# Variants of a minibinder against a Comamonadaceae low-complexity protein

The target was a low-complexity protein from Comamonadaceae.

Target sequence: MSAELLSLGAGLGETFEAQDFSGGHYAKAFLGGGIFTRCNWGGADLREADAREAVFDQCDLGGALFAGVNLRHAVFNRCKLDHADFRGANLHATTFNECDLTHAQFGDAWMGMAKLHACVLDHAGMQRVQFDATLLSKCRLIDVNADQSRWTHTVVSECDLDQMTWMGAPMTRVVFSNVSLRNKHFGGGNYASCQFSRADLSGSSFAGAHLAQCNFQGSTLDGCDFSEVDAPHAVFCEVAGESVRFGKARLHQALFTQAALPGANFAAAHLHQCHFAQARLPRALFVQADCTYVDFKHADLQGADLRDAKLFRTAFHGALLQDAQITDRTQALGTDADLARAEQWAPA

Starting binder sequence: MSEKEIFDLGDFIVFILKDKENGKLLEAQVWPEDNEAYVSSPDDPLKEYDDVEYEEEDGKHYLKFKNDEDEIIIEVDEDDVEIRR

Backbone model:
Amino acid sequence: MSAELLSLGAGLGETFEAQDFSGGHYAKAFLGGGIFTRCNWGGADLREADAREAVFDQCDLGGALFAGVNLRHAVFNRCKLDHADFRGANLHATTFNECDLTHAQFGDAWMGMAKLHACVLDHAGMQRVQFDATLLSKCRLIDVNADQSRWTHTVVSECDLDQMTWMGAPMTRVVFSNVSLRNKHFGGGNYASCQFSRADLSGSSFAGAHLAQCNFQGSTLDGCDFSEVDAPHAVFCEVAGESVRFGKARLHQALFTQAALPGANFAAAHLHQCHFAQARLPRALFVQADCTYVDFKHADLQGADLRDAKLFRTAFHGALLQDAQITDRTQALGTDADLARAEQWAPA
Amino acid sequence: MSEKEIFDLGDFIVFILKDKENGKLLEAQVWPEDNEAYVSSPDDPLKEYDDVEYEEEDGKHYLKFKNDEDEIIIEVDEDDVEIRR
């Protein structure tokens, strides 16, 4: 079918069923509003086409060329899009549902308000993609390269992110929900107001990152590196992890309530007004840390090293301090007698 | 599988809800300060709304979105999600 006949039909709102467009020359063609069901587009040239609001349902588009295409508000439902080329495409509000996007190329694409649901994107390239108000749900993103991308207001939920990379990709207000983030590199990056709640972050590095207002509640942090982060107001409530590093971290007003961080290293950290109530911190290192106004009420600090820590008005009420090493406790708060009496009361 | 997920990202809120009528996920993005909302499902294009009511009280959410073409009302509480079109 010629590009001219195709464009005429699409402009009249025709539905195309079981048509063969494979290998066709449709560069800069008009497809807007066209509905294509079970059509073959394999290897077709659609570069710089206008496909706004087009619907592709159960189409084969393997290897199709979409570079520079306008796909605003388009829908791909149950399509084969392996090796498709979307470089520089406008994918604003584009929906991909249950698509095979294996090896697809999205470099430099705009994905504002895009939705990818239950797609396979293994080995896709997403370098320099702009994610803005984007939803990635139930997707497989194994070995996806998102280096130098930009992420804002984006949700990643129930995705497999194994071997995915995002080196040099700033993120603001991004949610990672029900995902594994093991052995990921976040070092030196900017991740303001991001949510990593209940994530497996084991072995990941945030060294030197900016993490203001990030939420790690309930996450697994075994072997994580948070050295030298700038993370005011970050939430680490109910995290768990062995050998987690926070050396020299700036954690002003961060929350660690009920965190389980045995052996954690907070040496030389700035912990002004942090909350460690009920945290488990046996053998944790606080050497030279600034613990001014820190709340350790009911924390387990057995064997902790607090030598040379600043303890101005640090609260140790109910804390377990057996074998802890403390240089000078004279500026810390003592046991709260009224609270101790209330806590020991038990009705008969 | 959860019938609802709600992500409050400060200046917008994302709702991922299971529509009981068709069993499909519905995404609602609400920008309260901009009086904007966007609703989509996995196999339907995004719908835009420019008359937005959003209320939250004690974990219960009431959403009413209108444009020139249609209206959608979504009520979310601890046990249930109701969607009316």

All structures and effects on binding reported here were computational predictions, not experimental measurements.

## The first strand and neighboring contacts

The first variant was F7I/G10N/P42H. In the binder's first strand, F7 lay against target V155, V175 and S177; in its loops, G10 grazed target R173 and P42 rested on target N97 and H117. The calculation strongly disfavored the variant and gave it no reliable placement, so the starting design remained the current lead. Any of the three mutations could have been responsible.

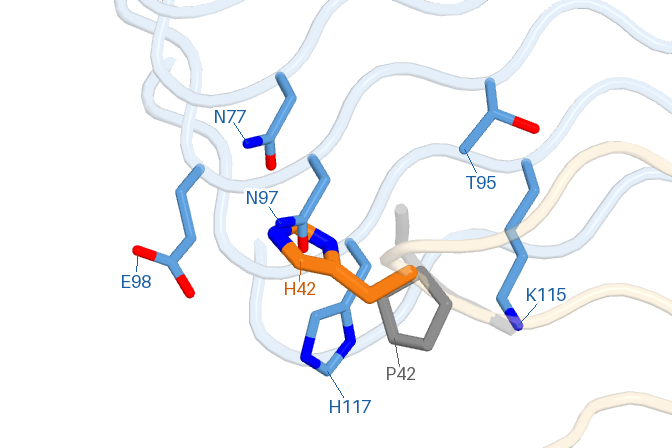
P42H overlaid on the earlier pose, with the old side chain gray, the new one orange and target residues, including N97 and H117, blue. Dashes in these pictures mark polar contacts in a single prediction; a bond that most other predictions lack is treated as absent in the text.

F7Q/Q29M made binder position 7 polar and replaced the third-strand glutamine that hydrogen-bonded to the backbone of target A133. The pair was predicted to destabilize the complex greatly. Methionine cannot reproduce that bond, and glutamine probably suited the target's valines poorly.

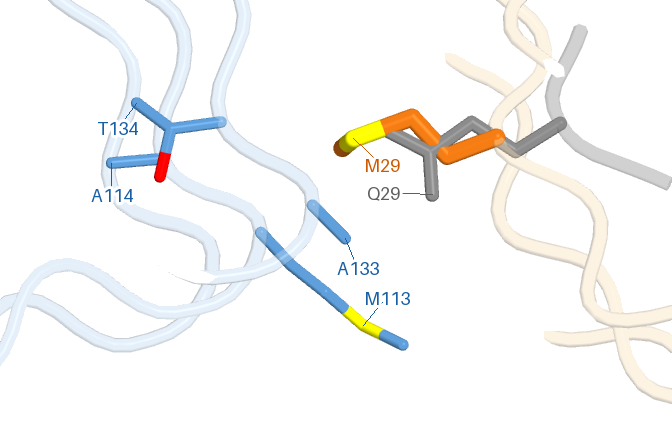
Q29M on the earlier pose, near target M113 and A133.

In F7I/L25G/P42H, two earlier mutations were joined by removal of the third-strand leucine that touched target H117. This was heavily disfavored relative to the current lead. Glycine offers no side chain for packing and tends to weaken strands, although F7I and P42H had also fared badly without it.

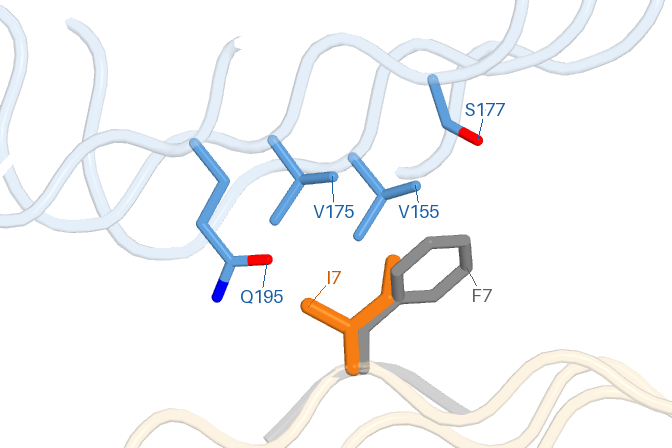
F7I on the earlier pose, facing target V155, V175 and S177.

F7V/L25Q shortened the side chain over the target's valines and put an amide where leucine had met target H117. A large destabilization was predicted. Both mutations reduced the nonpolar surface available for burial, a plausible shared cause.

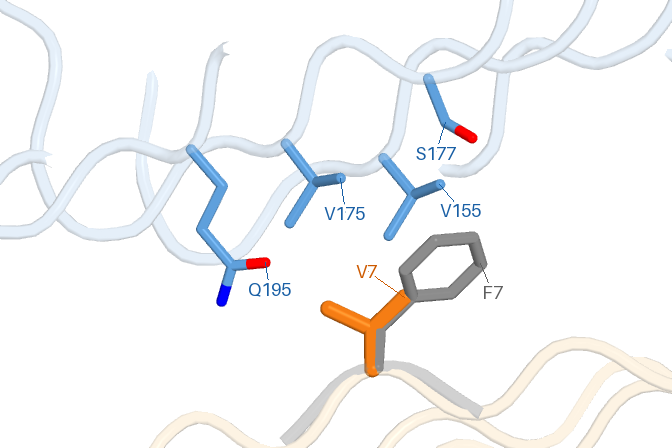
F7V on the earlier pose, beside target V155, V175 and S177.

## The loop after the first strand

D11I/F12V/E27V altered two loop residues and the third strand. Binder D11 had formed a salt bridge with target R173 and a hydrogen bond with target H153, F12 leaned on the same histidine, and E27 touched target L135. The calculation disfavored this variant by a wide margin. Isoleucine can make neither of the aspartate's polar interactions, which may have contributed.

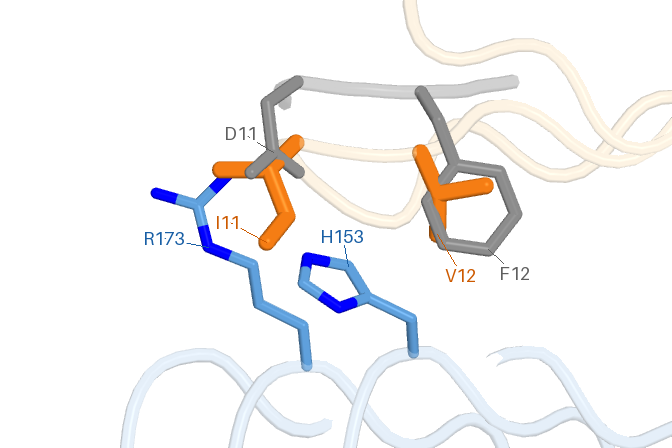
D11I/F12V on the earlier pose, with target H153 and R173.

F7N/F12R/I16E replaced three hydrophobic binder residues: F7 over the target's valines, F12 against target H153, and second-strand I16 against target L135. The modelled complex was much less stable. Burying polar or charged groups on these surfaces would probably cost hydration with little in return.

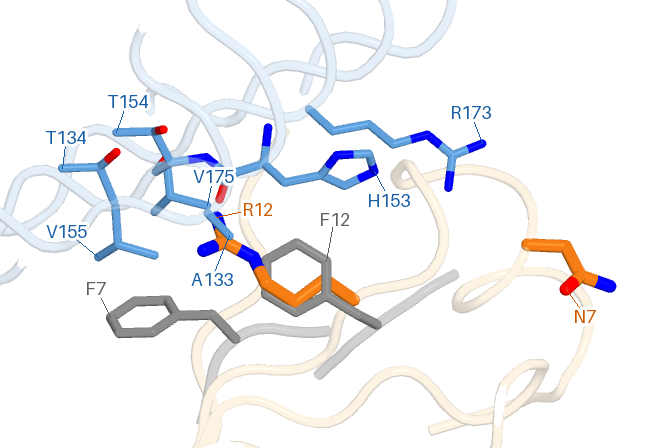
F7N/F12R on the earlier pose, near target H153, V155 and R173.

## The sheet face and its flanking loops

M1K/E27W changed the binder's first residue, which brushed target E158, and the glutamate beside target L135. The calculation strongly favored this variant, which became the current lead with both mutations. K1 made no lasting contact, whereas W27 spread across target T95, K115, H117 and L135. Nearby, binder Q29 gained packing with target M113 and a hydrogen bond to target K115, although binder E5 lost its bond to target N178 and W31 left target H153. The broad indole ring, able to cover both leucine and the aliphatic stem of lysine, seemed the likelier source of the gain, but it was not tested alone.

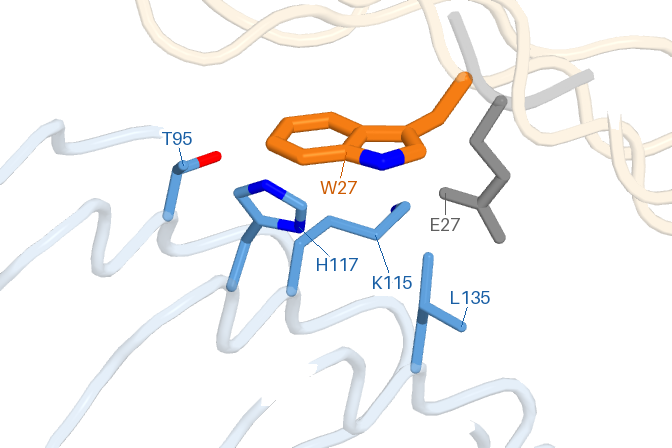
E27W among target T95, K115, H117 and L135.

F7L/P42Q came next. In the current lead, binder F7 covered target V155, S157, V175 and S177, while P42 touched target N97. The pair was predicted to be severely destabilizing, and no dependable binding mode emerged. Leucine may have been unable to match the flat ring, or losing proline may have loosened its loop.

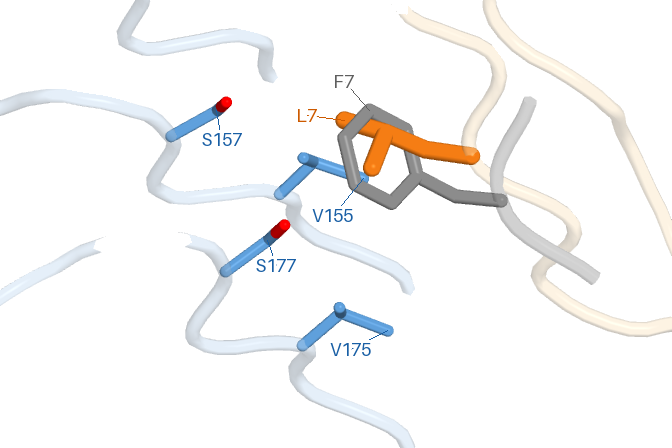
F7L beside target V155, S157, V175 and S177.

D43R/L46V changed that same binder loop, where D43 only just reached target N77 and L46 sat against target H73, A93 and M113. It was strongly disfavored, and the current lead stayed. The variant could not be placed with confidence, leaving no new contacts to explain the result.

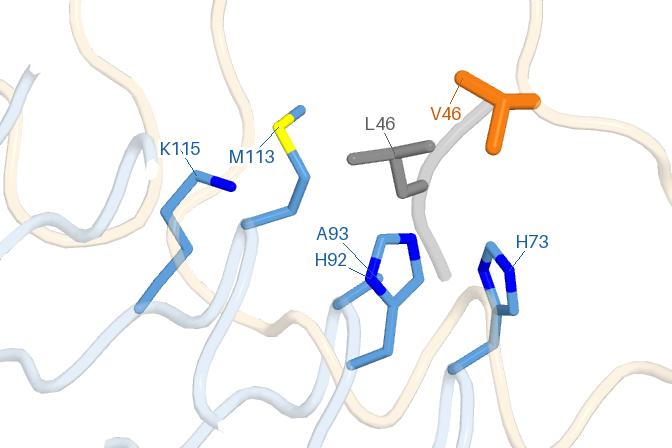
L46V on the earlier pose, near target H73, A93 and M113.

F7I/W27E removed two binder rings, one over the target's valines and the other spanning target T95, K115, H117 and L135. The predicted loss of stability was large. Two separate patches probably lost packing at once, though their shares could not be separated.

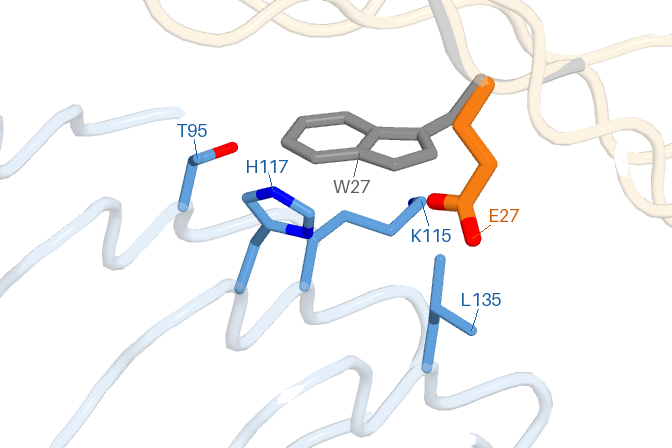
W27E on the earlier pose, facing target T95, K115, H117 and L135.

## Around target H153 and R173

G10N/F12I replaced the binder glycine at the fringe of target R173 and the phenylalanine that now contacted target A133 and H153. The calculation weighed heavily against it. The loop may have needed glycine's backbone freedom, the aromatic ring against the histidine, or both.

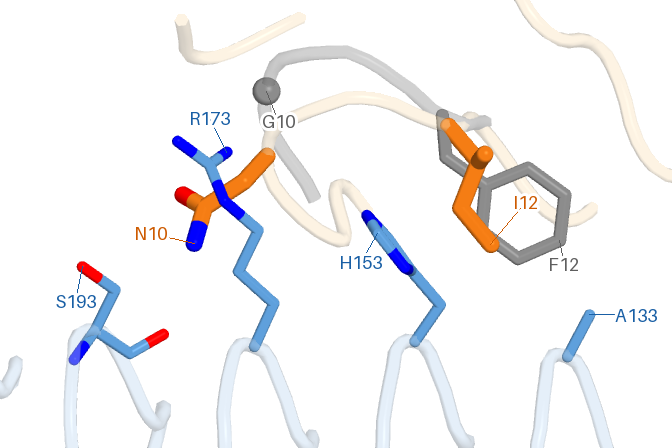
G10N/F12I on the earlier pose, with target A133, H153 and R173.

F7K/D11E put a charge in place of the ring over the target's valines and lengthened the aspartate that bonded to target H153 and R173. This was predicted to destabilize the complex sharply. Lysine was probably ill suited to that largely nonpolar patch, and glutamate, despite keeping the charge, may have misplaced the carboxylate.

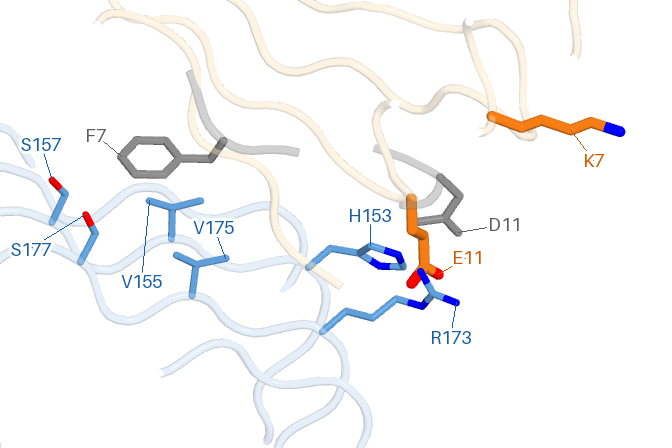
F7K/D11E on the earlier pose, near target H153, V155 and R173.

D8E/D80S changed two binder aspartates: D8 in the first strand had a backbone hydrogen bond with target Q195, and D80 in the eighth had no persistent target contact. The variant was strongly disfavored. The contacts did not explain this, since a backbone bond need not depend on the side chain.

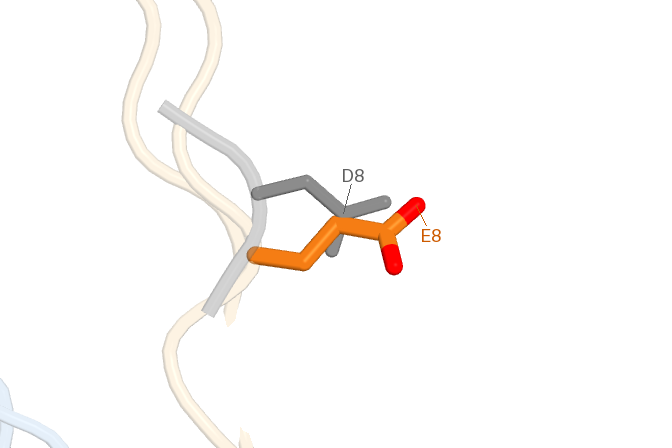
D8E on the earlier pose, with no target residue close enough to be drawn.

## The two ends of the interface

K1M/D43R/L46V restored methionine in place of a lysine with no stable contact, and again changed binder D43, near target N77, and L46, against target H73, A93 and M113. It was predicted to stabilize the complex, and all three mutations passed into the current lead. R43 formed a salt bridge with target D57, while V46 kept the contacts with target H73 and A93. Binder W27 also reached target N97, V14 met target L135, and Q29 bonded to the backbone of target M113. The losses included binder F7's contact with target V175 and D8's bond to target Q195.

The new charge pair plausibly helped, yet the same loop mutations had been strongly disfavored alongside K1. Only position 1 distinguished the two variants, and M1 made no lasting contact either, so the contacts left the reversal unexplained.

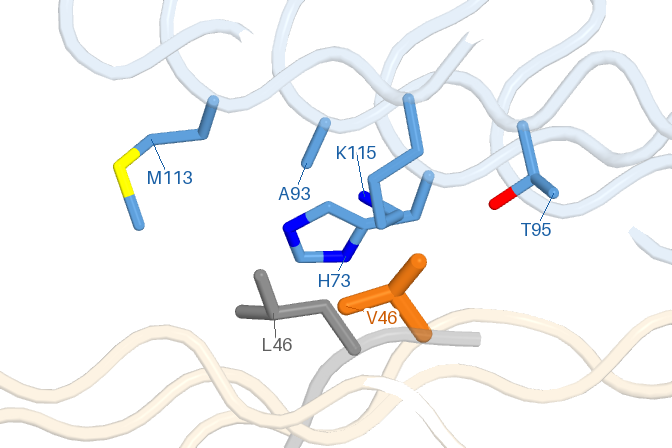
L46V near target H73, A93 and M113.

E5Y/D11L replaced a first-strand glutamate lying close to the like charge of target E158, along with the aspartate paired with target H153 and R173. The calculation placed it far below the current lead. Any relief of repulsion may have been outweighed by losing the aspartate's bonds, although the tyrosine could itself have fitted poorly.

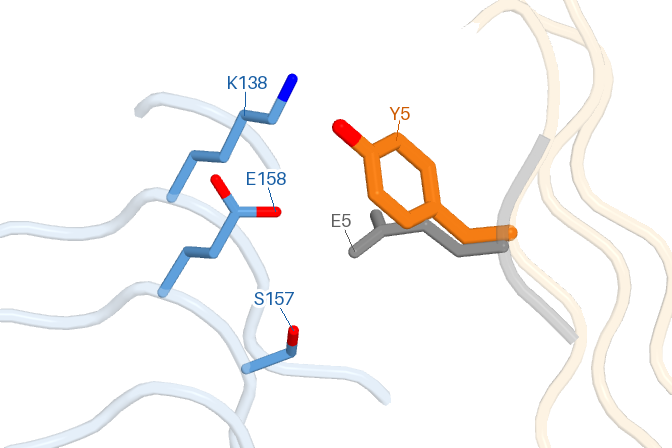
E5Y on the earlier pose, near target K138, S157 and E158.

L9F/R43V/V46Y altered loops at both ends. Binder L9 nestled against target H153, V155 and V175, with a backbone bond to target R173; R43 paired with target D57; and V46 touched target H73 and A93. A major destabilization was predicted. Valine could not keep the salt bridge, and the two aromatic rings may have crowded sites that had accommodated aliphatic side chains.

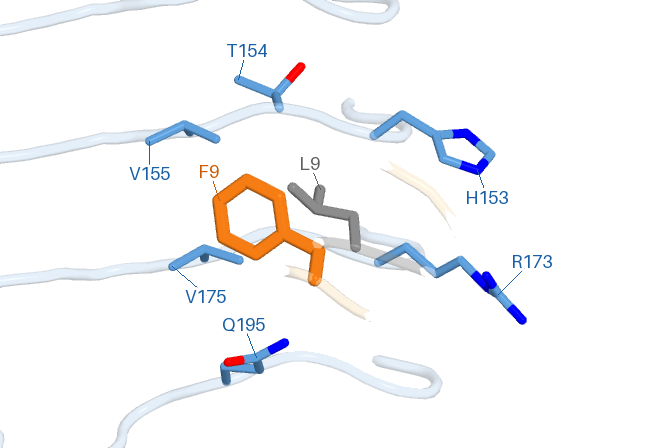
L9F on the earlier pose, among target H153, V155, R173 and V175.

## What the target wants from a binder

The best design overall came from the K1M/D43R/L46V variant. It differed from the start by E27W/D43R/L46V, was strongly favored over it, and had a confidently predicted interface.

Final binder sequence: MSEKEIFDLGDFIVFILKDKENGKLLWAQVWPEDNEAYVSSPRDPVKEYDDVEYEEEDGKHYLKFKNDEDEIIIEVDEDDVEIRR

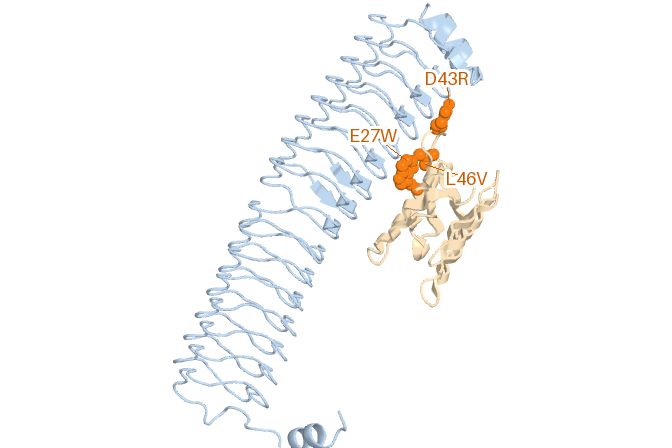
The whole final complex, with the target pale blue, the binder pale orange and the side chains that differ from the start as orange spheres.

The predictions favored a binder sheet that laid aromatic and aliphatic side chains across the target's strands. Tryptophan at binder position 27 covered the patch around target K115 and H117, with binder V14, I16 and L25 packing nearby and Q29 supplying hydrogen bonds. At one end, the preferred binder kept F7 and L9 over target V155, F12 against target H153, and a short acid, D11, bridging target H153 and R173. At the other, the calculation favored binder R43 opposite target D57 together with V46 against target H73 and A93, though only with methionine rather than lysine at position 1.

The predictions argued against replacing the binder's rings at 7, 12 and 27, putting polar groups on the target's nonpolar patches, or disturbing binder D11. Even variants with hydrophobic substitutes for F7 or F12 were disfavored. Because every variant carried several mutations, these preferences were firmer for the combinations than for any single residue.